# Mutations in a minibinder against Roseburia Sfp

The target is the 4'-phosphopantetheinyl transferase Sfp from Roseburia: MDKQKKLRVFYSDISALRDRSDQPQLWEFLCYARQQKIKQCKNEDDRLRAFGAGLLLEYGLRQYGYTQTIPVGSSAAAELEQTGQTRSLQQVRFVYGENGKPYLGTGQGERLPLMFNLSHSGMYVAAAFGTEDIGVDVELMRTGKQKIAQRFFAEDERKYLEKCWTDEAFTGIWTRKEAYIKAVGTGIAMSLDSFSTMEEQVGEYYLKTWNVKRDVWLSVCRKGSVIERCLPEKIALEQVFL

The starting binder has 65 residues: MRIRFTLGEKDAILLFRVREIFGGNVKVENDLVDVSLSSEDNVDELIDIFDVSQYDGDYEVEIDV

Backbone model:
């Protein structure tokens, strides 16, 4: 299977970065725009989420031969070459379409075939990458959201929850609905009750959901084909760039 | 009663959801959203929407005189 076409889903517990965000070598893996965003954040947790999301994005891009950072000859690029992981990384940037969802482009704005999506909840960040429309959502378990389910969920989702409510089931459905909306990319106008995620397929899109920790749910949604043999990969961001 | 909050770049879906519930009671000027509320149940729904939408900004409550 072509590795550049493979769906991959990454996640990280960014709480481990709390004592590492001052380390200059990690900042080298953040593009300038991300560094400025982090400096503008009002509180520490927002700064940590922006820092962790940036690192996870860069980690994932590099698995596909891309980078938002390091031109040839930087200290980080030289270190990768010295370790025998010499790989030509193509520099990319975000390009924004009419709907505001970012996609990857060349320096001249030509669209690249890699699709991605990011999510965070609490101290968890997630990223999904592939060659088709894709959405990802990570959620800490929510409690007591019966009114949200009644207002926003499709009829068969509501009936499922009414039969036996659990906060786990709500959170699982919520992550699937959020991942789907992000994959479709027109979500501002899409009502949550207009589609059901009780099946693994919604129209042309396919869903997969994991309980990656007792209170953490992760869903991915992509267009085109059944999601088989995809497991979310936990990344120790405080370690992988050292 | 009014609740005012500011939209960040990630909050477009939040605004859509707020409008689905509160309809014409929602006024938007640039990034500032003003929601007129007529019951305490509506307040709880707005807070639940903030939570599930991961809204992390501040909001202000203003009581009409």
């Amino acid at each position: 299977m072509d590795k550049q076409k493979k769906l991959r889903v990454f996640y990280s517990d960014i709480s481990a970065l709390r004592d590492r965000s001052d380390q200059p070598q990690l900042w080298e893996f953040l593009c300038y725009a991300r560094q400025q965003k982090i400096k503008q954040c009002k509180n520490e947790d927002d700064r940590l989420r922006a820092f962790g999301a940036g690192l996870l994005l860069e980690y994932g891009l590099r698995q596909y031969g891309y980078t938002q950072t390091i031109p040839v000859g930087s200290s980080a690029a030289a270190e990768l070459e010295q370790t025998g992981q010499t790989r030509s990384l193509q520099q990319v940037r975000f390009v924004y379409g009419e709907n505001g969802k970012p996609y990857l482009g060349t320096g001249q704005g030509e669209r690249l075939p890699l699709m991605f999506n990011l999510s965070h909840s609490g101290m968890y960040v997630a990223a999904a990458f592939g060659t088709e429309d894709i959405g990802v959502d990570v959620e800490l378990m929510r409690t007591g959201k019966q009114k949200i389910a009644q207002r926003f969920f499709a009829e068969d989702e509501r009936k499922y929850l009414e039969k036996c409510w659990t906060d786990e089931a709500f959170t699982g459905i919520w992550t699937r609905k959020e991942a789907y909306i992000k994959a479709v990319g027109t979500g501002i106008a899409m009502s949550l009750d207009s589609f059901s995620t009780m099946e693994e397929q919604v129209g042309e899109y396919y869903l997969k959901t994991w309980n990656v920790k007792r209170d953490v749910w992760l869903s991915v949604c992509r267009k085109g084909s059944v999601i088989e043999r995809c497991l979310p990969e936990k990344i120790a961001l405080e370690q992988v760039f050292l | 009663m009014r609740i005012r909050f500011t939209l960040g770049e990630k909050d477009a879906i939040l605004l859509f959801r707020v409008r689905e519930i509160f309809g014409g009671n929602v006024k938007v000027e640039n990034d500032l959203v003003d929601v007129s509320l007529s019951s305490e149940d509506n307040v709880d729904e707005l807070i639940d929407i903030f939570d599930v939408s991961q809204y992390d900004g501040d909001y202000e409550v203003e009581i009409d005189v």

The site on the target has a basic stretch (Arg142, Lys145, Lys147, Arg151) beside a hydrophobic patch (Ile148, Phe152, Phe170, Trp174), with Glu178 and the Ala189 to Ser191 loop nearby. The binder meets it with two helices and a loop. Every structure and binding outcome here comes from a computer prediction rather than a measurement.

## 1. I21A

With I21A, the binder is far more likely to bind, by the model, and this design becomes the baseline. In the binder's first helix, Ile21 rests against target Arg151 and Phe152, while alanine keeps only Arg151. The second helix gains contacts, with Asp41 and Glu45 reaching target Lys147 and Ile49 reaching target Ile148. A small, helix-friendly residue may let both helices settle better.

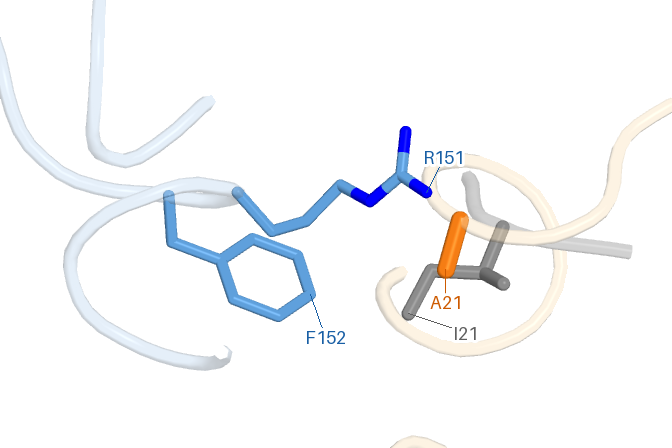
I21A beside target Arg151 and Phe152, with the old side chain gray, the new one orange and target residues blue. Dashes in these pictures mark polar contacts in a single prediction; the description keeps to bonds found in a majority of the models.

## 2. D48A

D48A is predicted to impair binding greatly. Asp48, in the binder's second helix, forms a salt bridge with target Lys145 and lies against Ile148. With alanine, the model cannot place the binder reliably, suggesting that this charge pair helps anchor it.

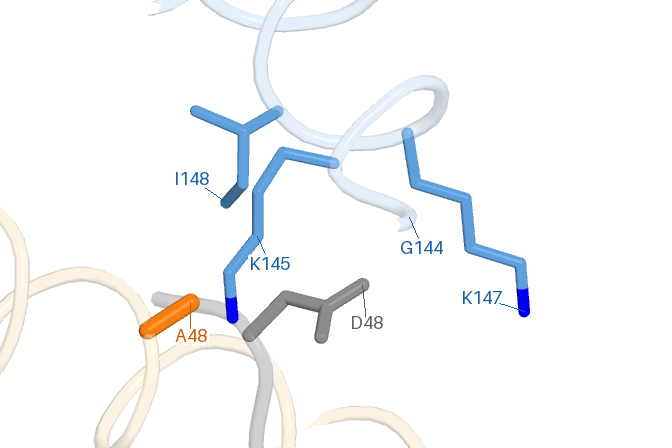
D48A with target Lys145, Lys147 and Ile148.

## 3. I49L

The I49L design is superior by the score, so the mutation joins I21A in the baseline. Both side chains reach from the second helix to target Ile148 and Phe152. Among the shifts elsewhere, binder Arg17 trades target Trp174 for Leu192, and binder Glu45 now leans on target Arg151. Leucine branches farther from the backbone than isoleucine, which probably suits the helix while preserving the hydrophobic contact.

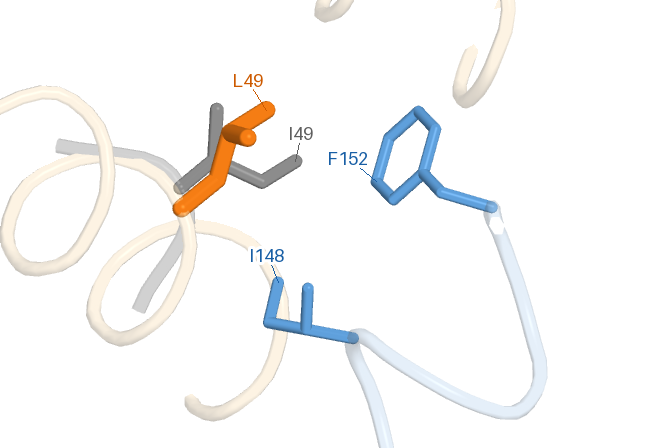
I49L next to target Ile148 and Phe152.

## 4. Q54Y

By the model, Q54Y makes binding much less likely. The binder's loop residue Gln54 hydrogen-bonds to the backbone of target His120. Tyrosine bonds to target Ser121, Glu139 and Arg142 instead, and binder Val52 loses target Phe170. The new bonds look attractive, but fitting the ring may disturb more useful contacts.

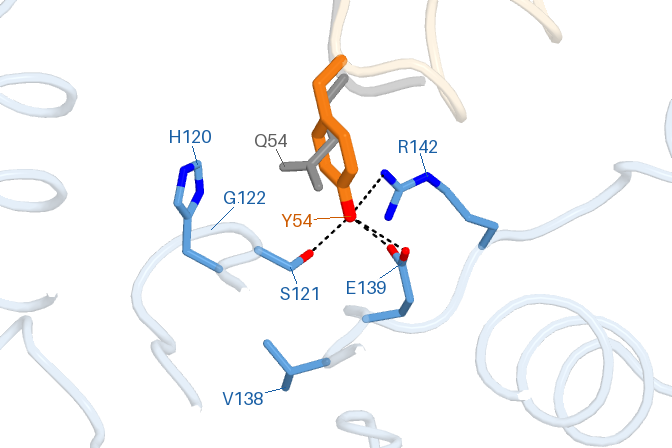
Q54Y among target His120, Ser121, Glu139 and Arg142.

## 5. A21Y

A21Y scores as inferior to the baseline. Tyrosine adds target Phe152 to alanine's contact with Arg151. Meanwhile binder Asp41, Glu45 and Val52 lose their packing against target Lys147, Arg151 and Ile148, respectively. The ring seems to gain local contact at the second helix's expense.

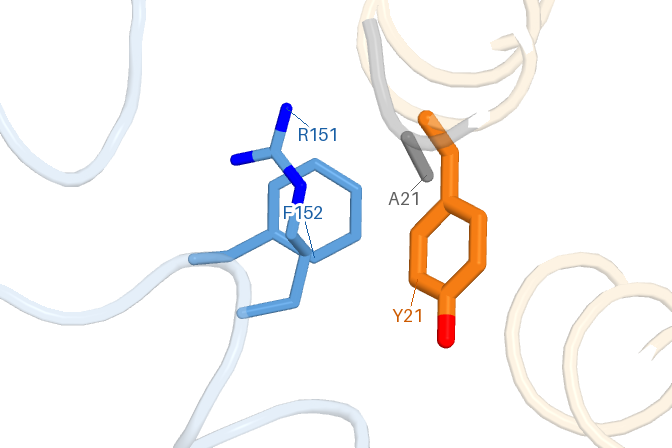
A21Y with target Arg151 and Phe152.

## 6. R17A

A large loss of binding is predicted for R17A. From the binder's first helix, Arg17 lies along target Phe152 and Leu192 and pairs with Glu178. Alanine offers neither the reach nor the charge, which may be why no dependable bound arrangement emerges.

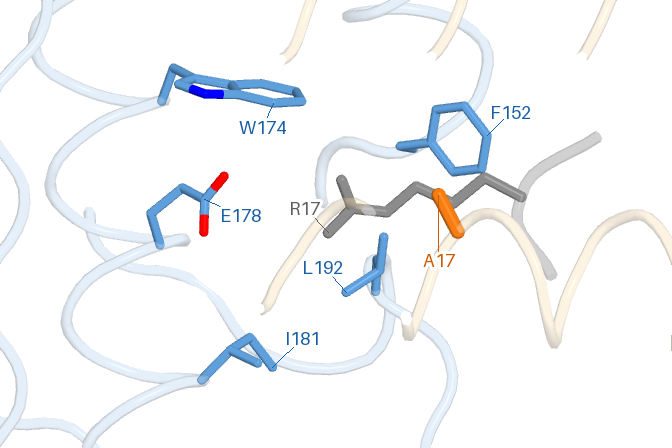
R17A amid target Phe152, Trp174, Glu178 and Leu192.

## 7. E45D

E45D leaves the design less likely to bind, by the model. Glu45, on the binder's second helix, touches target Lys147 and Arg151 and forms a salt bridge with the latter. Aspartate bridges to both but loses the packing against Arg151, and binder Asp41 slips off target Lys147. Glutamate's extra length apparently matters more than an added charge pair.

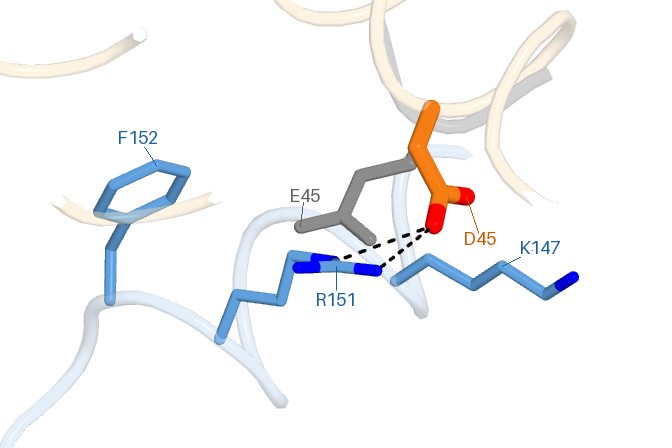
E45D near target Lys147, Arg151 and Phe152.

## 8. A21T

By the score, A21T is far inferior. Alanine sits against target Arg151, whereas threonine only grazes Arg151 and Phe152, and binder Arg17 shifts from target Leu192 to Trp174. Size alone cannot explain this, since the larger tyrosine costs less. Threonine and isoleucine both branch at the beta carbon, a shape this helical position may tolerate poorly.

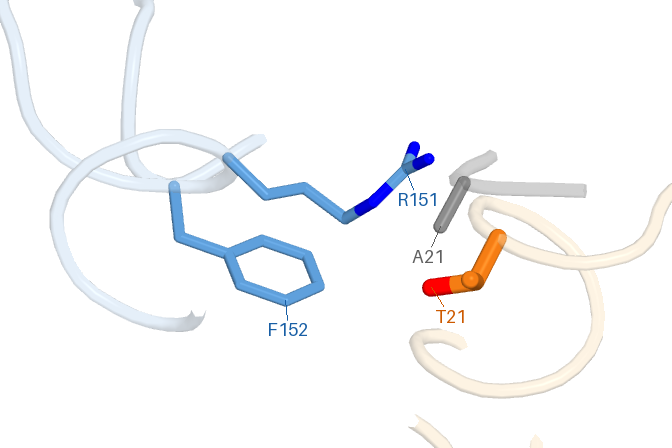
A21T beside target Arg151 and Phe152.

## 9. F16W and E20R

Together, F16W and E20R are predicted to impair binding severely. In the binder's first helix, Phe16 covers target Ala189 and Met190, while tryptophan moves to Ile188 and Ser191. Binder Arg20 keeps glutamate's hydrogen bond to target Ser191 and replaces a likely repulsion from Asp193 with a salt bridge. That sounds helpful, but the effects of the two mutations cannot be separated here.

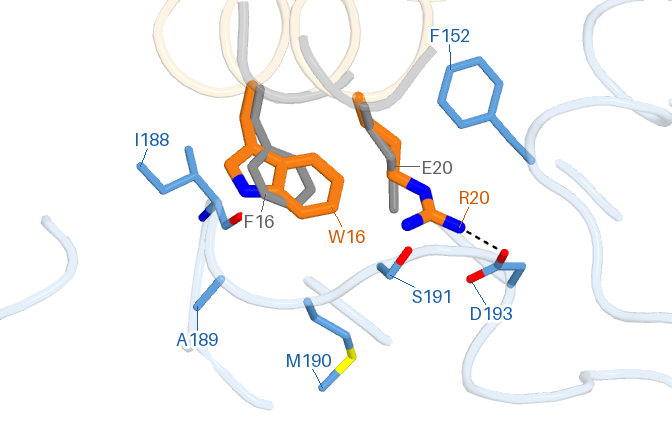
F16W and E20R along target Ile188, Ala189, Met190, Ser191 and Asp193.

## 10. F22Y and N42D

Together, F22Y and N42D are predicted to improve binding, and both enter the baseline. Neither Phe22 in the binder's first helix nor Asn42 in its second has a consistent target contact, and their replacements only brush target Arg151. The backbone of binder Ala21 gains a hydrogen bond to that arginine. Extra negative charge may suit this basic region, but neither mutation can be credited alone.

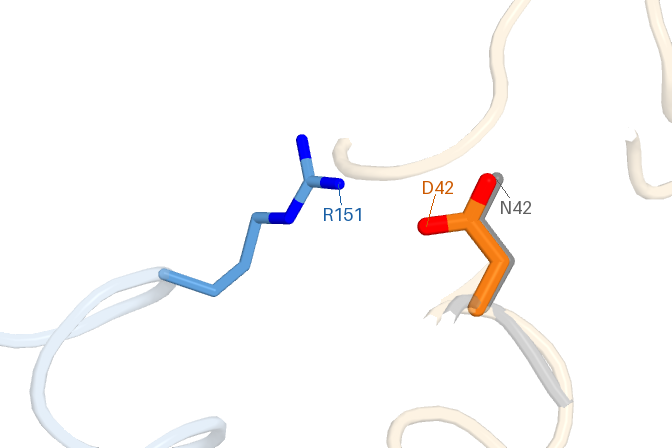
N42D near target Arg151.

## 11. D48I

The D48I design is much less likely to bind, by the model. Isoleucine cannot reproduce aspartate's salt bridge to target Lys145, and the binder's placement becomes uncertain, as it does with alanine. Hydrophobic bulk appears to be no substitute for the acid, even beside target Ile148.

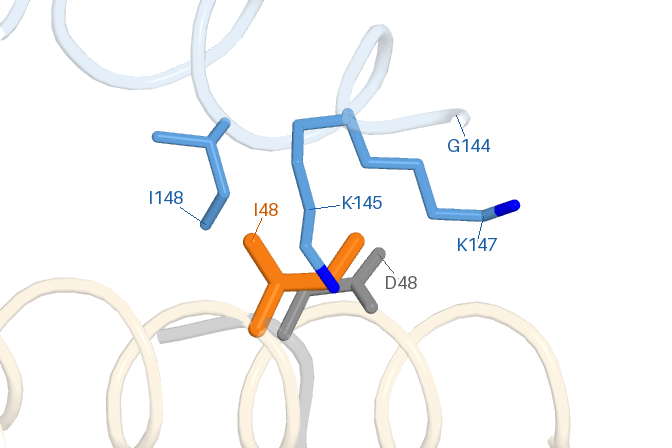
D48I laid onto the earlier design's pose, with target Lys145, Lys147 and Ile148.

## 12. L49F

L49F comes out far inferior by the score. Phenylalanine meets target Ile148 and Phe152 just as leucine does, while binder Asp44 loses touch with target Lys147. The contacts hardly explain so large a drop, though a rigid ring may fit this space poorly.

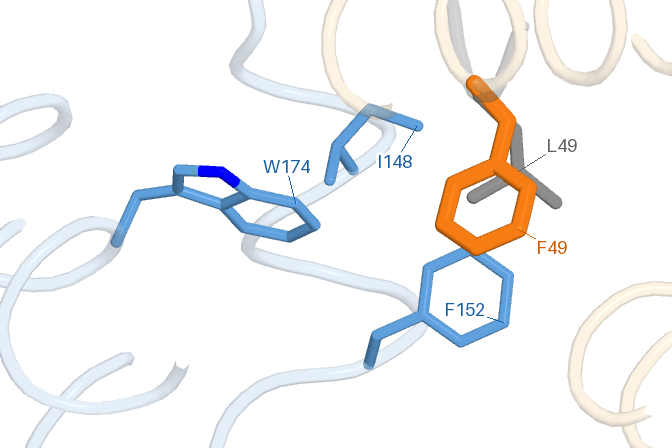
L49F with target Ile148, Phe152 and Trp174.

## 13. R17H

The model predicts that R17H sharply impairs binding. Histidine still touches target Leu192, but it loses Phe152 and offers Glu178 a hydrogen bond in place of a salt bridge. New contacts from binder Phe16 to target Ile181 and Thr186 do not compensate. Taken with R17A, this points to a need for a long, positively charged side chain.

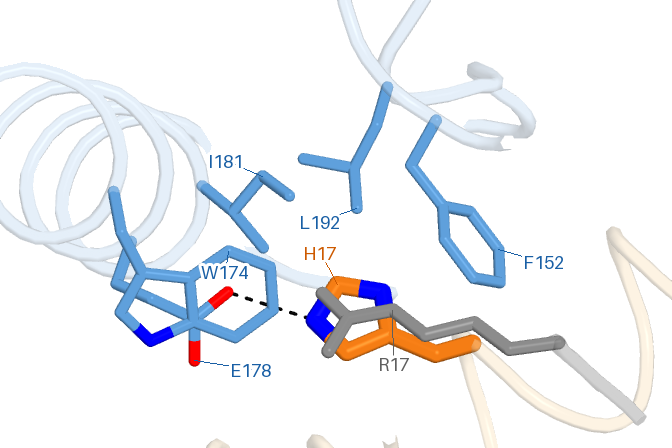
R17H among target Phe152, Trp174, Glu178 and Leu192.

## 14. A21W and V52I

Combining A21W with V52I gives a far inferior score. Tryptophan keeps alanine's contacts and adds target Ile148. In the binder's second helix, Val52 nestles against target Lys145, Ile148, Phe170 and Trp174, and isoleucine exchanges Phe170 for Arg142. Binder Asp41, Asp44 and Glu45 also lose some packing. Crowding is plausible, but either mutation could be responsible.

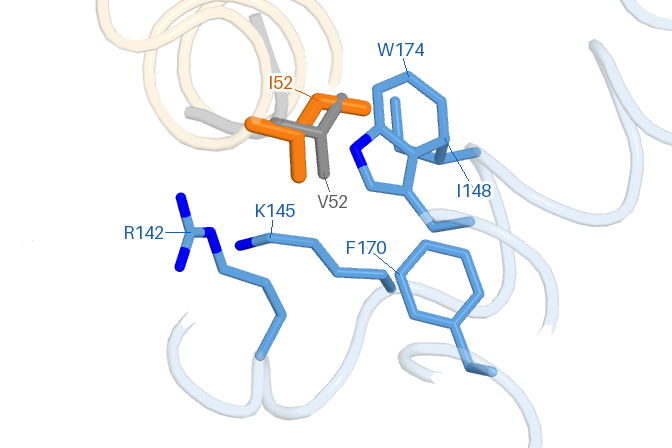
V52I surrounded by target Arg142, Lys145, Ile148, Phe170 and Trp174.

## 15. D51W

With D51W, the model finds binding far less likely. Asp51, in the binder's second helix, forms salt bridges with target Arg142 and Lys145, plus a backbone hydrogen bond to Arg142. Tryptophan touches both residues but makes none of these bonds, so charge pairing probably counts for more here than surface coverage.

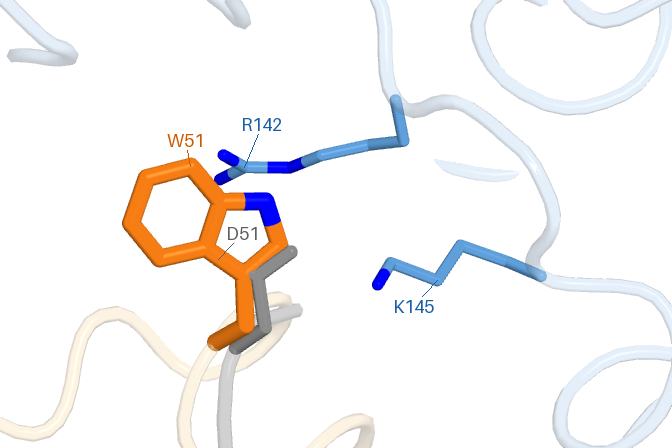
D51W beside target Arg142 and Lys145.

## 16. A21I and D51Y

A21I with D51Y is predicted to impair binding heavily. The model finds no convincing complex, so there are no new contacts to compare. The pair restores a beta-branched residue near target Arg151 and removes the acid facing target Arg142 and Lys145. Earlier designs make both changes suspect, but their shares are unknown.

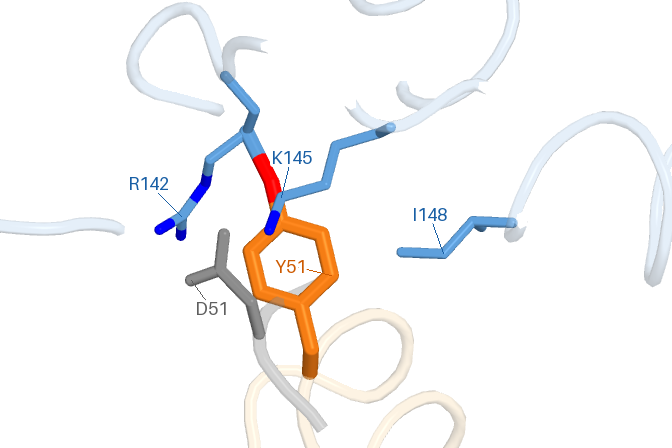
D51Y with target Arg142, Lys145 and Ile148.

## 17. D51P

By the score, D51P is far inferior to the baseline. Proline cannot pair with target Arg142 and Lys145 as aspartate does, and it tends to disrupt helices. Either effect could explain why the binder no longer takes up a well-defined position.

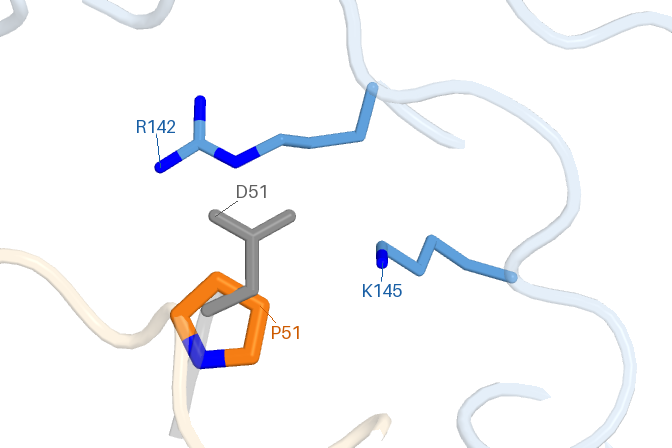
D51P laid onto the earlier design's pose, beside target Arg142 and Lys145.

## 18. Q54I

Q54I makes binding less likely, by the model. Isoleucine keeps glutamine's contact with target Ser121 but loses the hydrogen bond to the His120 backbone. Tyrosine loses that bond too, which suggests it is worth preserving.

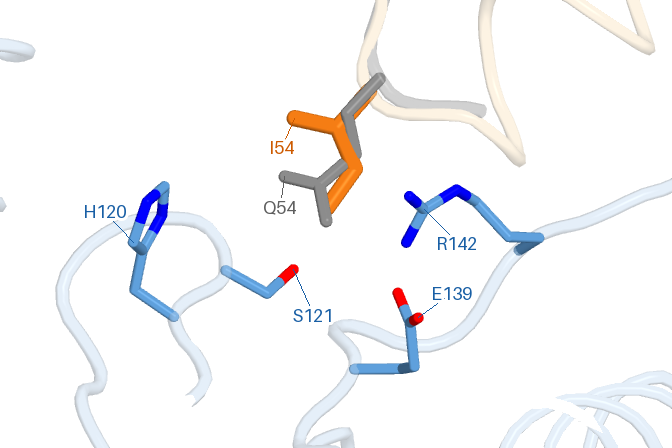
Q54I near target His120, Ser121, Glu139 and Arg142.

## The best design and what the target favors

The best design carries I21A, F22Y, N42D and I49L. By the model, it is far more likely to bind than the start, and its interface is predicted with confidence.

Its sequence is: MRIRFTLGEKDAILLFRVREAYGGNVKVENDLVDVSLSSEDDVDELIDLFDVSQYDGDYEVEIDV

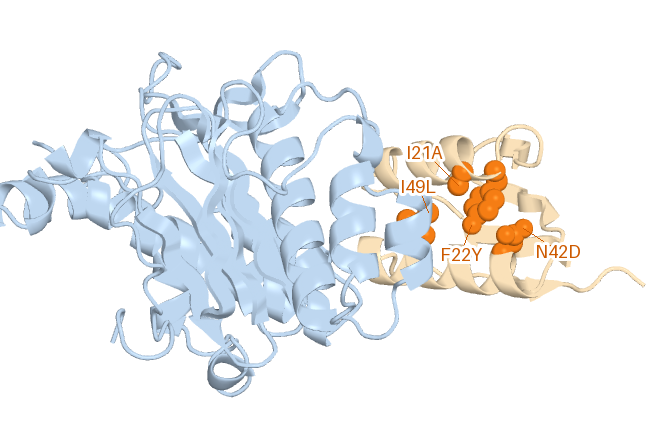
The whole final complex, with the target pale blue, the binder pale orange and side chains that differ from the start as orange spheres.

The predictions favor an acidic second helix facing the target's basic stretch. Binder Glu45 pairs with target Arg151, Asp48 with target Lys145, and Asp51 with target Arg142 and Lys145. Alongside them, the binder's modest aliphatic side chains Leu49 and Val52 cover the hydrophobic patch.

On the binder's first helix, the model prefers a long, positive Arg17 reaching target Glu178 and a small Ala21 against target Arg151. In the binder's loop, it prefers Gln54 bonded to the backbone of target His120. Binder Tyr22 and Asp42 are supported only as a pair, as is keeping Phe16 and Glu20.

The predictions argue against removing the binder's charges at 17, 48 or 51, shortening Glu45, or putting beta-branched or aromatic residues at 21, 49 or 54. Extra contacts alone are a poor guide, since several designs gain them and still score lower.